Side-chain replacements in a minibinder against DNA-binding protein HU

Target, DNA-binding protein HU from Alphaproteobacteria: MNTSELINQLAARHNITKELSKDIIHDMLHLIVSTAASGQDVSIAGFGKFKVTNRPARQGRNPSTGEVINIPASRKFSFTTAKAVRDELNGAKAAPPTKKKK

Starting design, a minibinder of 79 residues: PGEAELGAEAMREFMREFREDMSFNAAVRLARRVLRRFRRRMEREVSPEEAERAHQRQMRLILTKALFMMLTGEESPPS

The two are predicted to dock like this:
Amino acid sequence: MNTSELINQLAARHNITKELSKDIIHDMLHLIVSTAASGQDVSIAGFGKFKVTNRPARQGRNPSTGEVINIPASRKFSFTTAKAVRDELNGAKAAPPTKKKK
Amino acid sequence: PGEAELGAEAMREFMREFREDMSFNAAVRLARRVLRRFRRRMEREVSPEEAERAHQRQMRLILTKALFMMLTGEESPPS
Repeated sequence: MNTSELINQLAARHNITKELSKDIIHDMLHLIVSTAASGQDVSIAGFGKFKVTNRPARQGRNPSTGEVINIPASRKFSFTTAKAVRDELNGAKAAPPTKKKK
Repeated sequence: PGEAELGAEAMREFMREFREDMSFNAAVRLARRVLRRFRRRMEREVSPEEAERAHQRQMRLILTKALFMMLTGEESPPS
């Protein structure tokens, strides 16, 4: 399913125009990103959590030359699935105790 | 009265009846209901084409806020 198909399905499901469906979807994604970027996680029950974490500046070395290189600070946008989603993807809920399996 | 003022009135009316446990279809119907007055008042001030664009902008604002609240259980991000 691509973005256009998603937009069309939501438009039809809710009896709104494709334009409005597209705008709402894009606005929601923007709100998620901007909220997480402000330091405030976005949690959606039963789905997962969006967050931004900081990666500090550091030094490394060019393995070909041995020269010190500066790796600038950056930020990472990440998503962690809720347990319910992981359980659904992996089949019926397993017994509560953790179980190591190959 | 301008679009921003009329839009704020419509948002207040929407939020008075909005519940986070309603379906999105119900939120769409509520938004359409509260925006009928907005649309009529805009048409006194601007062309029908501009009033339609203003209506779509307000639908976008109201429904985006509603969906965010339904999904997160939170009002708009605090500042």

The site on HU runs from H14, N15 and I16, along a helix bearing both acidic residues (D23, D27) and hydrophobic ones (L20, I24, M28, L31), to T35, Q40 and a strand containing I44. The binder meets the H14 end with helix 2, the helix and strand with helix 3, and the area around T35 and Q40 with its C-terminal loop.

All structures and outcomes here come from computed predictions of the interface, not from measurements. Each step makes one replacement in the baseline, the best design so far, and only an improvement is carried forward.

Step 1. Q: Binder F24, in helix 2, rests against target H14. What does F24→S do? A: It is expected to reduce affinity greatly. The variant cannot be placed reliably on HU, so its contacts are unknown. Serine is small and polar, and probably cannot supply the nonpolar surface that the ring offers.

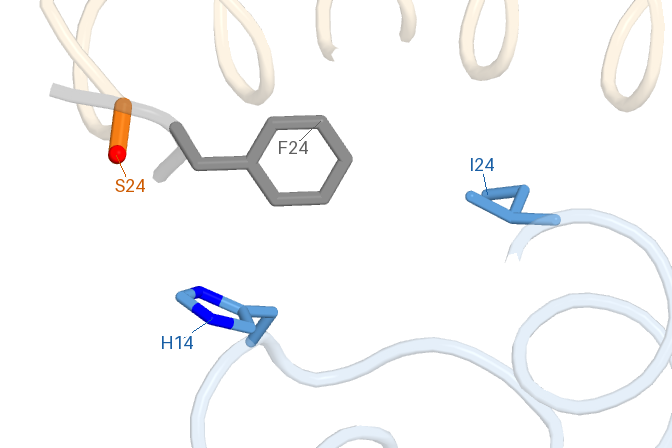
F24→S overlaid on the baseline pose near target H14 and I24, with the old side chain gray, the new one orange and target residues blue, as in all close-ups. Only one of the repeated predictions is pictured each time, with dashes for its possible hydrogen bonds; the discussion ignores those that don't recur across predictions.

Step 2. Q: Binder T72, in helix 3, only grazes V42 and S43 on the target strand. How does T72→N fare? A: A large reduction in affinity is expected, and no dependable binding arrangement emerges. Such light contact does not explain so large an effect, though the loss of threonine's methyl group may disturb local packing.

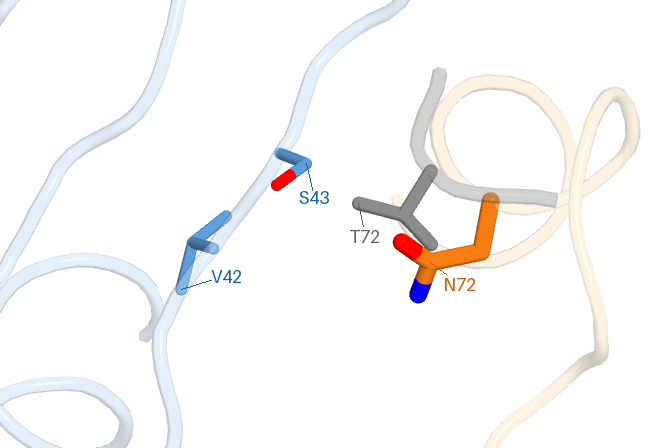
T72→N overlaid on the baseline pose, beside target V42 and S43.

Step 3. Q: Binder T64, in helix 3, lies against target D27 and hydrogen-bonds to it. What follows from T64→Y? A: Affinity is expected to be sharply reduced, with the new contacts left uncertain. Tyrosine keeps a hydroxyl but carries it at the far end of a bulky ring, so it likely overshoots D27 and crowds the facing helices.

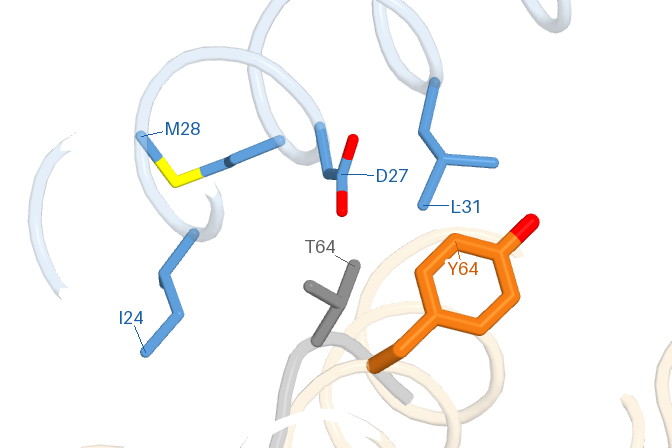
T64→Y with target I24, D27, M28 and L31.

Step 4. Q: Binder L63, also in helix 3, nestles against target I24. What about L63→S? A: This is expected to reduce affinity by a wide margin, and the prediction settles on no clear complex. Leucine against isoleucine is a typical hydrophobic pairing, and serine presumably leaves a gap while bringing a polar group to a greasy surface.

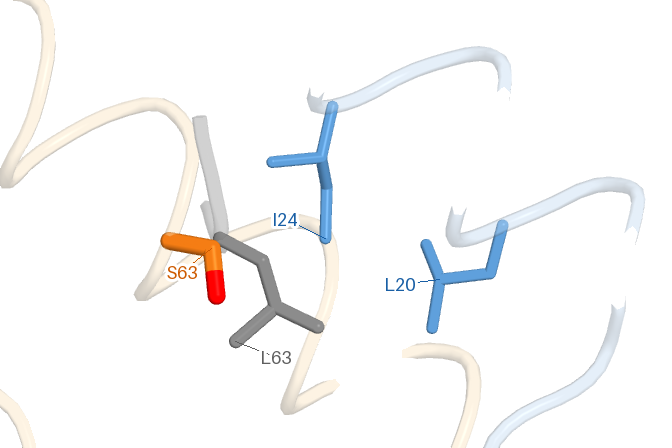
L63→S with target L20 and I24.

Step 5. Q: From helix 2, binder R32 hydrogen-bonds to the backbone of target N15. Where does R32→S lead? A: It is expected to reduce affinity, though less severely than the preceding replacements. The variant's position on HU is uncertain. Serine can donate a hydrogen bond too, but is probably too short to reach the target loop.

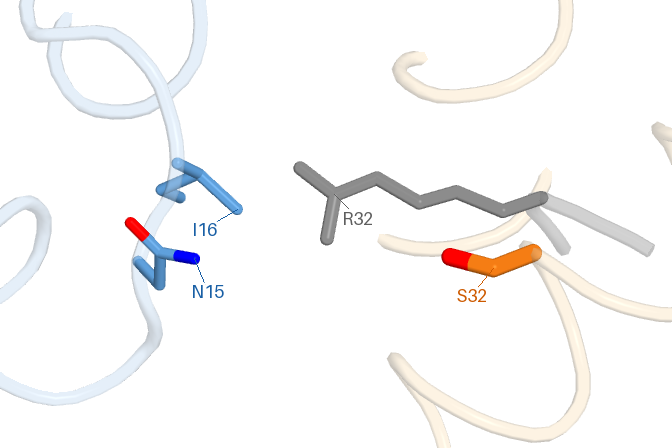
R32→S with target N15 and I16.

Step 6. Q: Binder R60, in helix 3, leans on target D23 and forms salt bridges with D23 and D27. What is the effect of R60→K? A: A steep reduction in affinity is expected, with no trustworthy geometry to inspect. Lysine preserves the charge, which suggests that shape matters as well: arginine's broad guanidinium group may span the aspartates in a way that an amino group cannot.

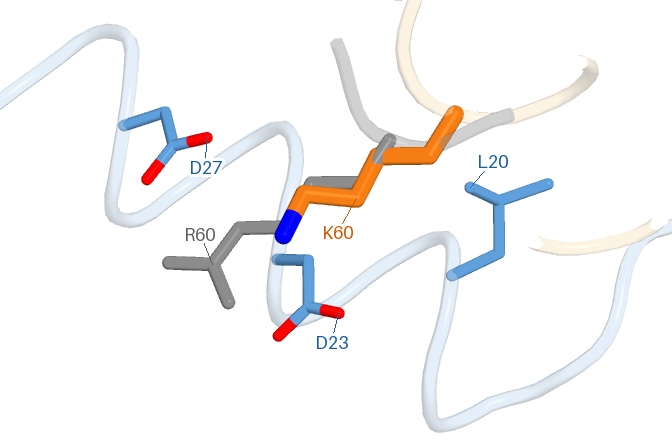
R60→K with target L20, D23 and D27.

Step 7. Q: Binder N25, in helix 2, touches target H14 and hydrogen-bonds to it. How does N25→Y compare? A: Tyrosine is expected to reduce affinity. Its contacts cannot be assigned with confidence, but a large ring plausibly fails to reproduce the close hydrogen bond of a short polar side chain.

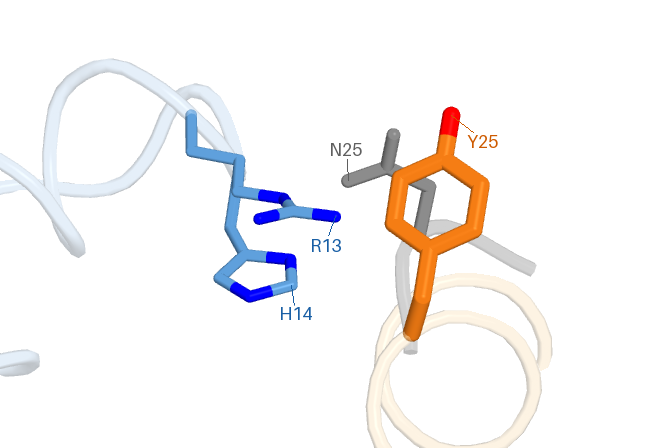
N25→Y with target R13 and H14.

Step 8. Q: Return to binder R60 and its salt bridges with target D23 and D27. What happens with R60→D? A: The replacement is expected to reduce affinity greatly, and yields no convincing placement. A short, negative side chain would give up the salt bridges and probably repel the target's aspartates. Together with the lysine result, this points to a need for both arginine's charge and its shape.

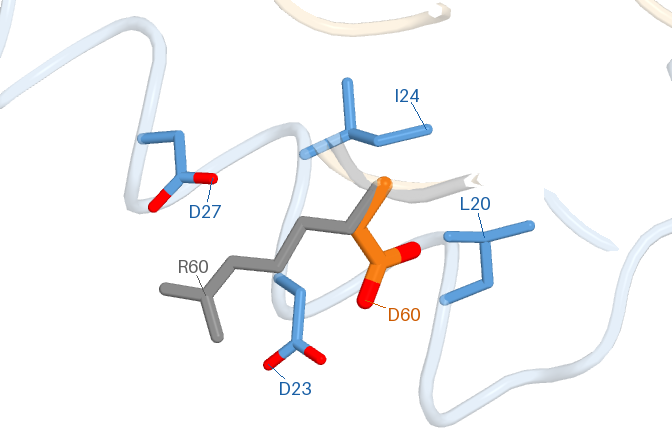
R60→D overlaid on the baseline pose, with target L20, D23, I24 and D27.

Step 9. Q: Binder N25 still sits against target H14, hydrogen-bonded to it. What does N25→D bring? A: It is expected to enhance affinity greatly, and D25 enters the baseline. The hydrogen bond to H14 remains, although the packing against it drops away. Aspartate has nearly the same reach as asparagine, and its charged carboxylate may be a better acceptor for the histidine. Nearby target R13 could add attraction, but no salt bridge to it is predicted.

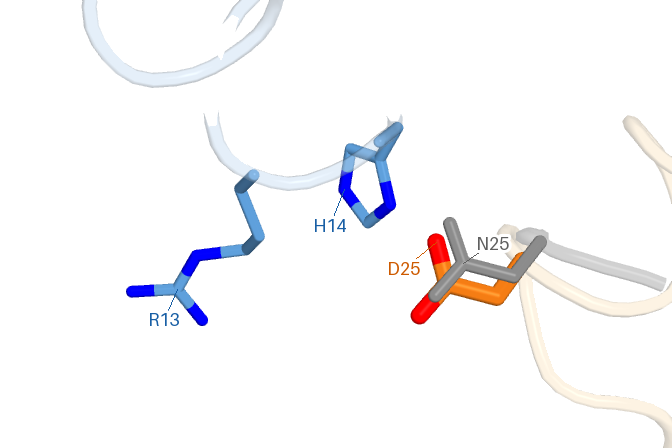
N25→D with target R13 and H14.

Step 10. Q: Next to D25, binder F24 lies against target H14. How does F24→Y turn out? A: Affinity is expected to be much reduced, and the binding arrangement is unresolved. The only addition is a hydroxyl, which may clash or be buried without a partner. Like the serine result, this suggests that polar groups suit the position poorly.

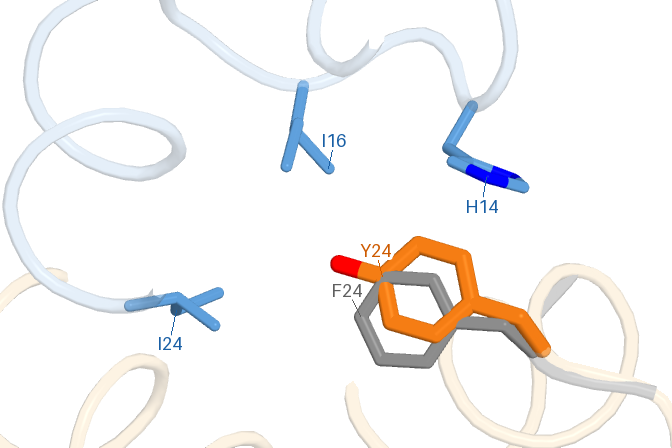
F24→Y overlaid on the baseline pose, with target H14, I16 and I24.

Step 11. Q: Binder D25 hydrogen-bonds to target H14. What comes of D25→E? A: It is expected to reduce affinity sharply, leaving no reliable picture of the contacts. Glutamate has the same charge but an extra methylene, which likely spoils the hydrogen-bond geometry. Across asparagine, tyrosine, aspartate and glutamate, the preference appears to be for a short acceptor, ideally a charged one.

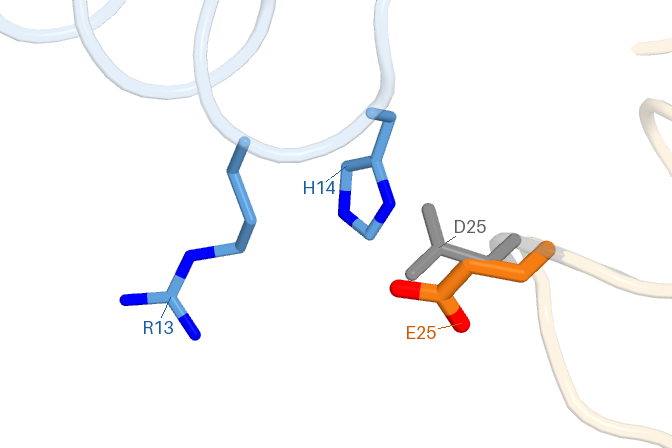
D25→E with target R13 and H14.

Step 12. Q: Binder F68, in helix 3, covers target M28 and L31. What does F68→M change? A: The expected result is a large reduction in affinity. Methionine still touches M28 and L31, so the contact partners alone do not explain the loss. A flexible chain may cover this patch less fully than a flat, rigid ring.

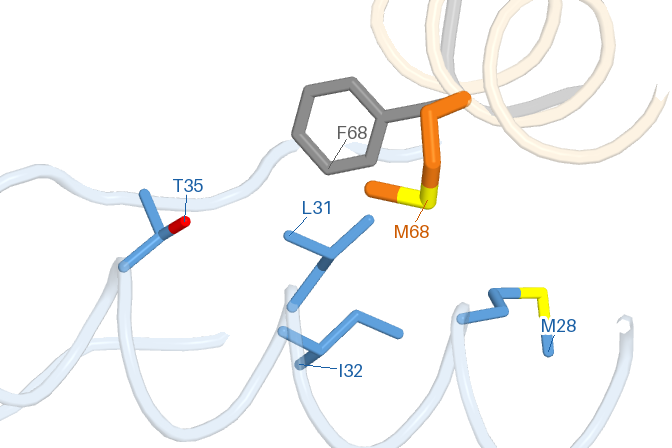
F68→M with target M28, L31, I32 and T35.

Step 13. Q: Binder L67, its neighbour in helix 3, presses on target M28. How does L67→F fare? A: Phenylalanine is expected to reduce affinity greatly here, and the variant finds no well-defined seat on HU. Both residues are hydrophobic, so the likely difficulty is shape, with the ring too large for the space that leucine fills.

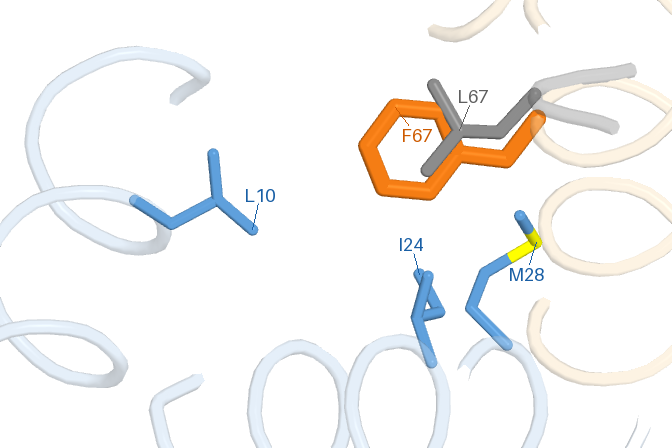
L67→F with target L10, I24 and M28.

Step 14. Q: Binder E74, in the C-terminal loop, has no consistent contact with the target. What follows from E74→M? A: An enhancement of affinity is expected, and M74 joins D25 in the baseline. The methionine settles against target T35 and Q40, probably extending the buried surface at the edge of the site. Removing a negative charge near target D41 may also help.

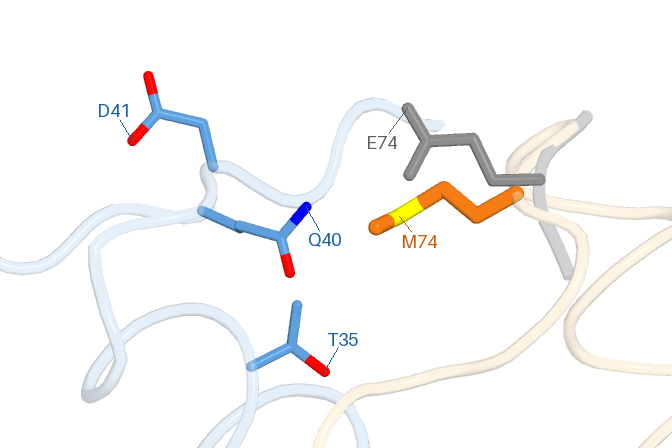
E74→M with target T35, Q40 and D41.

Step 15. Q: Consider binder F68 again, lying over target M28 and L31. What is the effect of F68→Y? A: It is expected to reduce affinity by a wide margin. Tyrosine keeps those contacts and even adds a hydrogen bond to target T35, so the contacts do not account for the result. Perhaps stripping water from the hydroxyl costs more than the new bond repays.

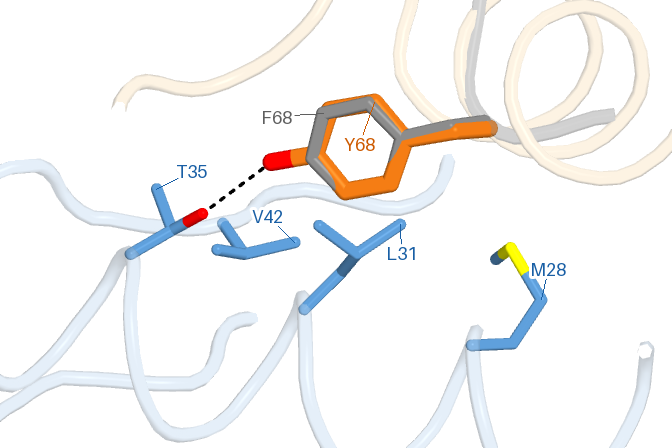
F68→Y with target M28, L31, T35 and V42.

Step 16. Q: Binder S76, in the C-terminal loop, makes no lasting contact with the target. Where does S76→P lead? A: Proline is expected to enhance affinity, and P76 is carried forward with D25 and M74. Its ring rests on target L31. The gain may come from this nonpolar contact, from a stiffer loop with less freedom to lose on binding, or from both.

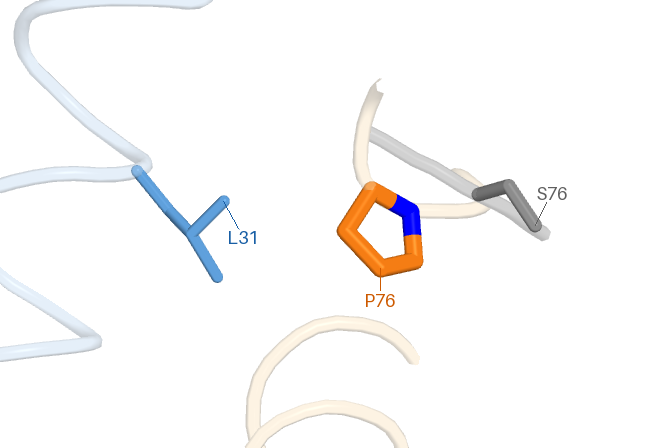
S76→P with target L31.

Step 17. Q: Back in helix 2, binder F24 contacts target H14. What happens with F24→I? A: Affinity is expected to stay about the same, and the baseline keeps F24. Isoleucine also lies against H14, while elsewhere binder L67 loses its contact with target M28. Set beside serine and tyrosine, this suggests that position 24 needs nonpolar bulk but not necessarily an aromatic ring.

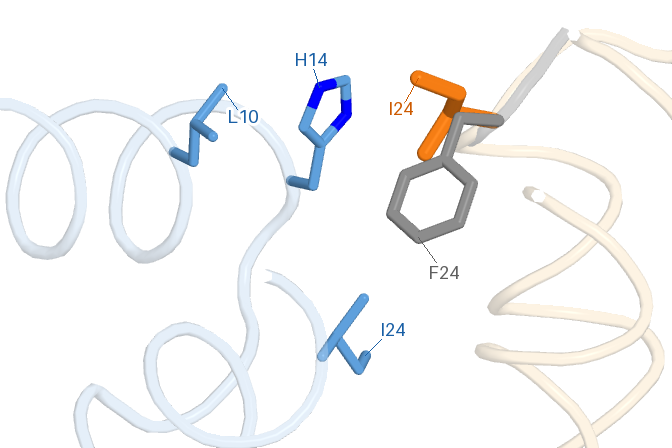
F24→I with target L10, H14 and I24.

The best design overall combines N25→D, E74→M and S76→P, which together are expected to enhance affinity greatly over the start. Its sequence is: PGEAELGAEAMREFMREFREDMSFDAAVRLARRVLRRFRRRMEREVSPEEAERAHQRQMRLILTKALFMMLTGMEPPPS

Its interface is predicted with confidence. The binder's helices keep their original target partners, while the loop contacts shift: M74 now touches Q40 but no longer T35, P76 lies on L31, P77 has moved from T35 to L31, and P78 no longer rests on Q40.

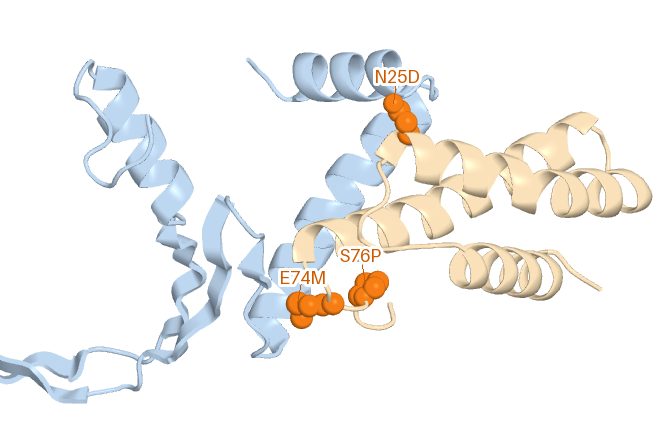
The whole final complex, with the target pale blue, the binder pale orange, and the replaced side chains D25, M74 and P76 as orange spheres.

What, then, does HU want from a binder? Around target H14, the predictions favor a sizeable nonpolar residue at binder position 24, phenylalanine or isoleucine, and a short acidic one, aspartate, at 25, with the long R32 reaching the backbone of target N15. Opposite target D23 and D27, they favor arginine at 60 and the compact threonine at 64. Over target I24, M28 and L31, they favor closely fitted hydrophobic residues: leucine at 63 and 67, and phenylalanine at 68. At the rim, they favor keeping threonine at 72 and giving the loop nonpolar contacts through methionine at 74 and proline at 76. Binder V28, M59 and L71 also make hydrophobic contacts, but no step tests them.

The predictions disfavor serine in place of the large contact residues, hydroxyls on the rings at 24 and 68, extra length or bulk at 25, 64 and 67, and a negative charge at 60. They also caution against trusting chemical resemblance, since lysine at 60, glutamate at 25 and methionine at 68 each preserve charge or hydrophobicity, yet each is expected to reduce affinity greatly.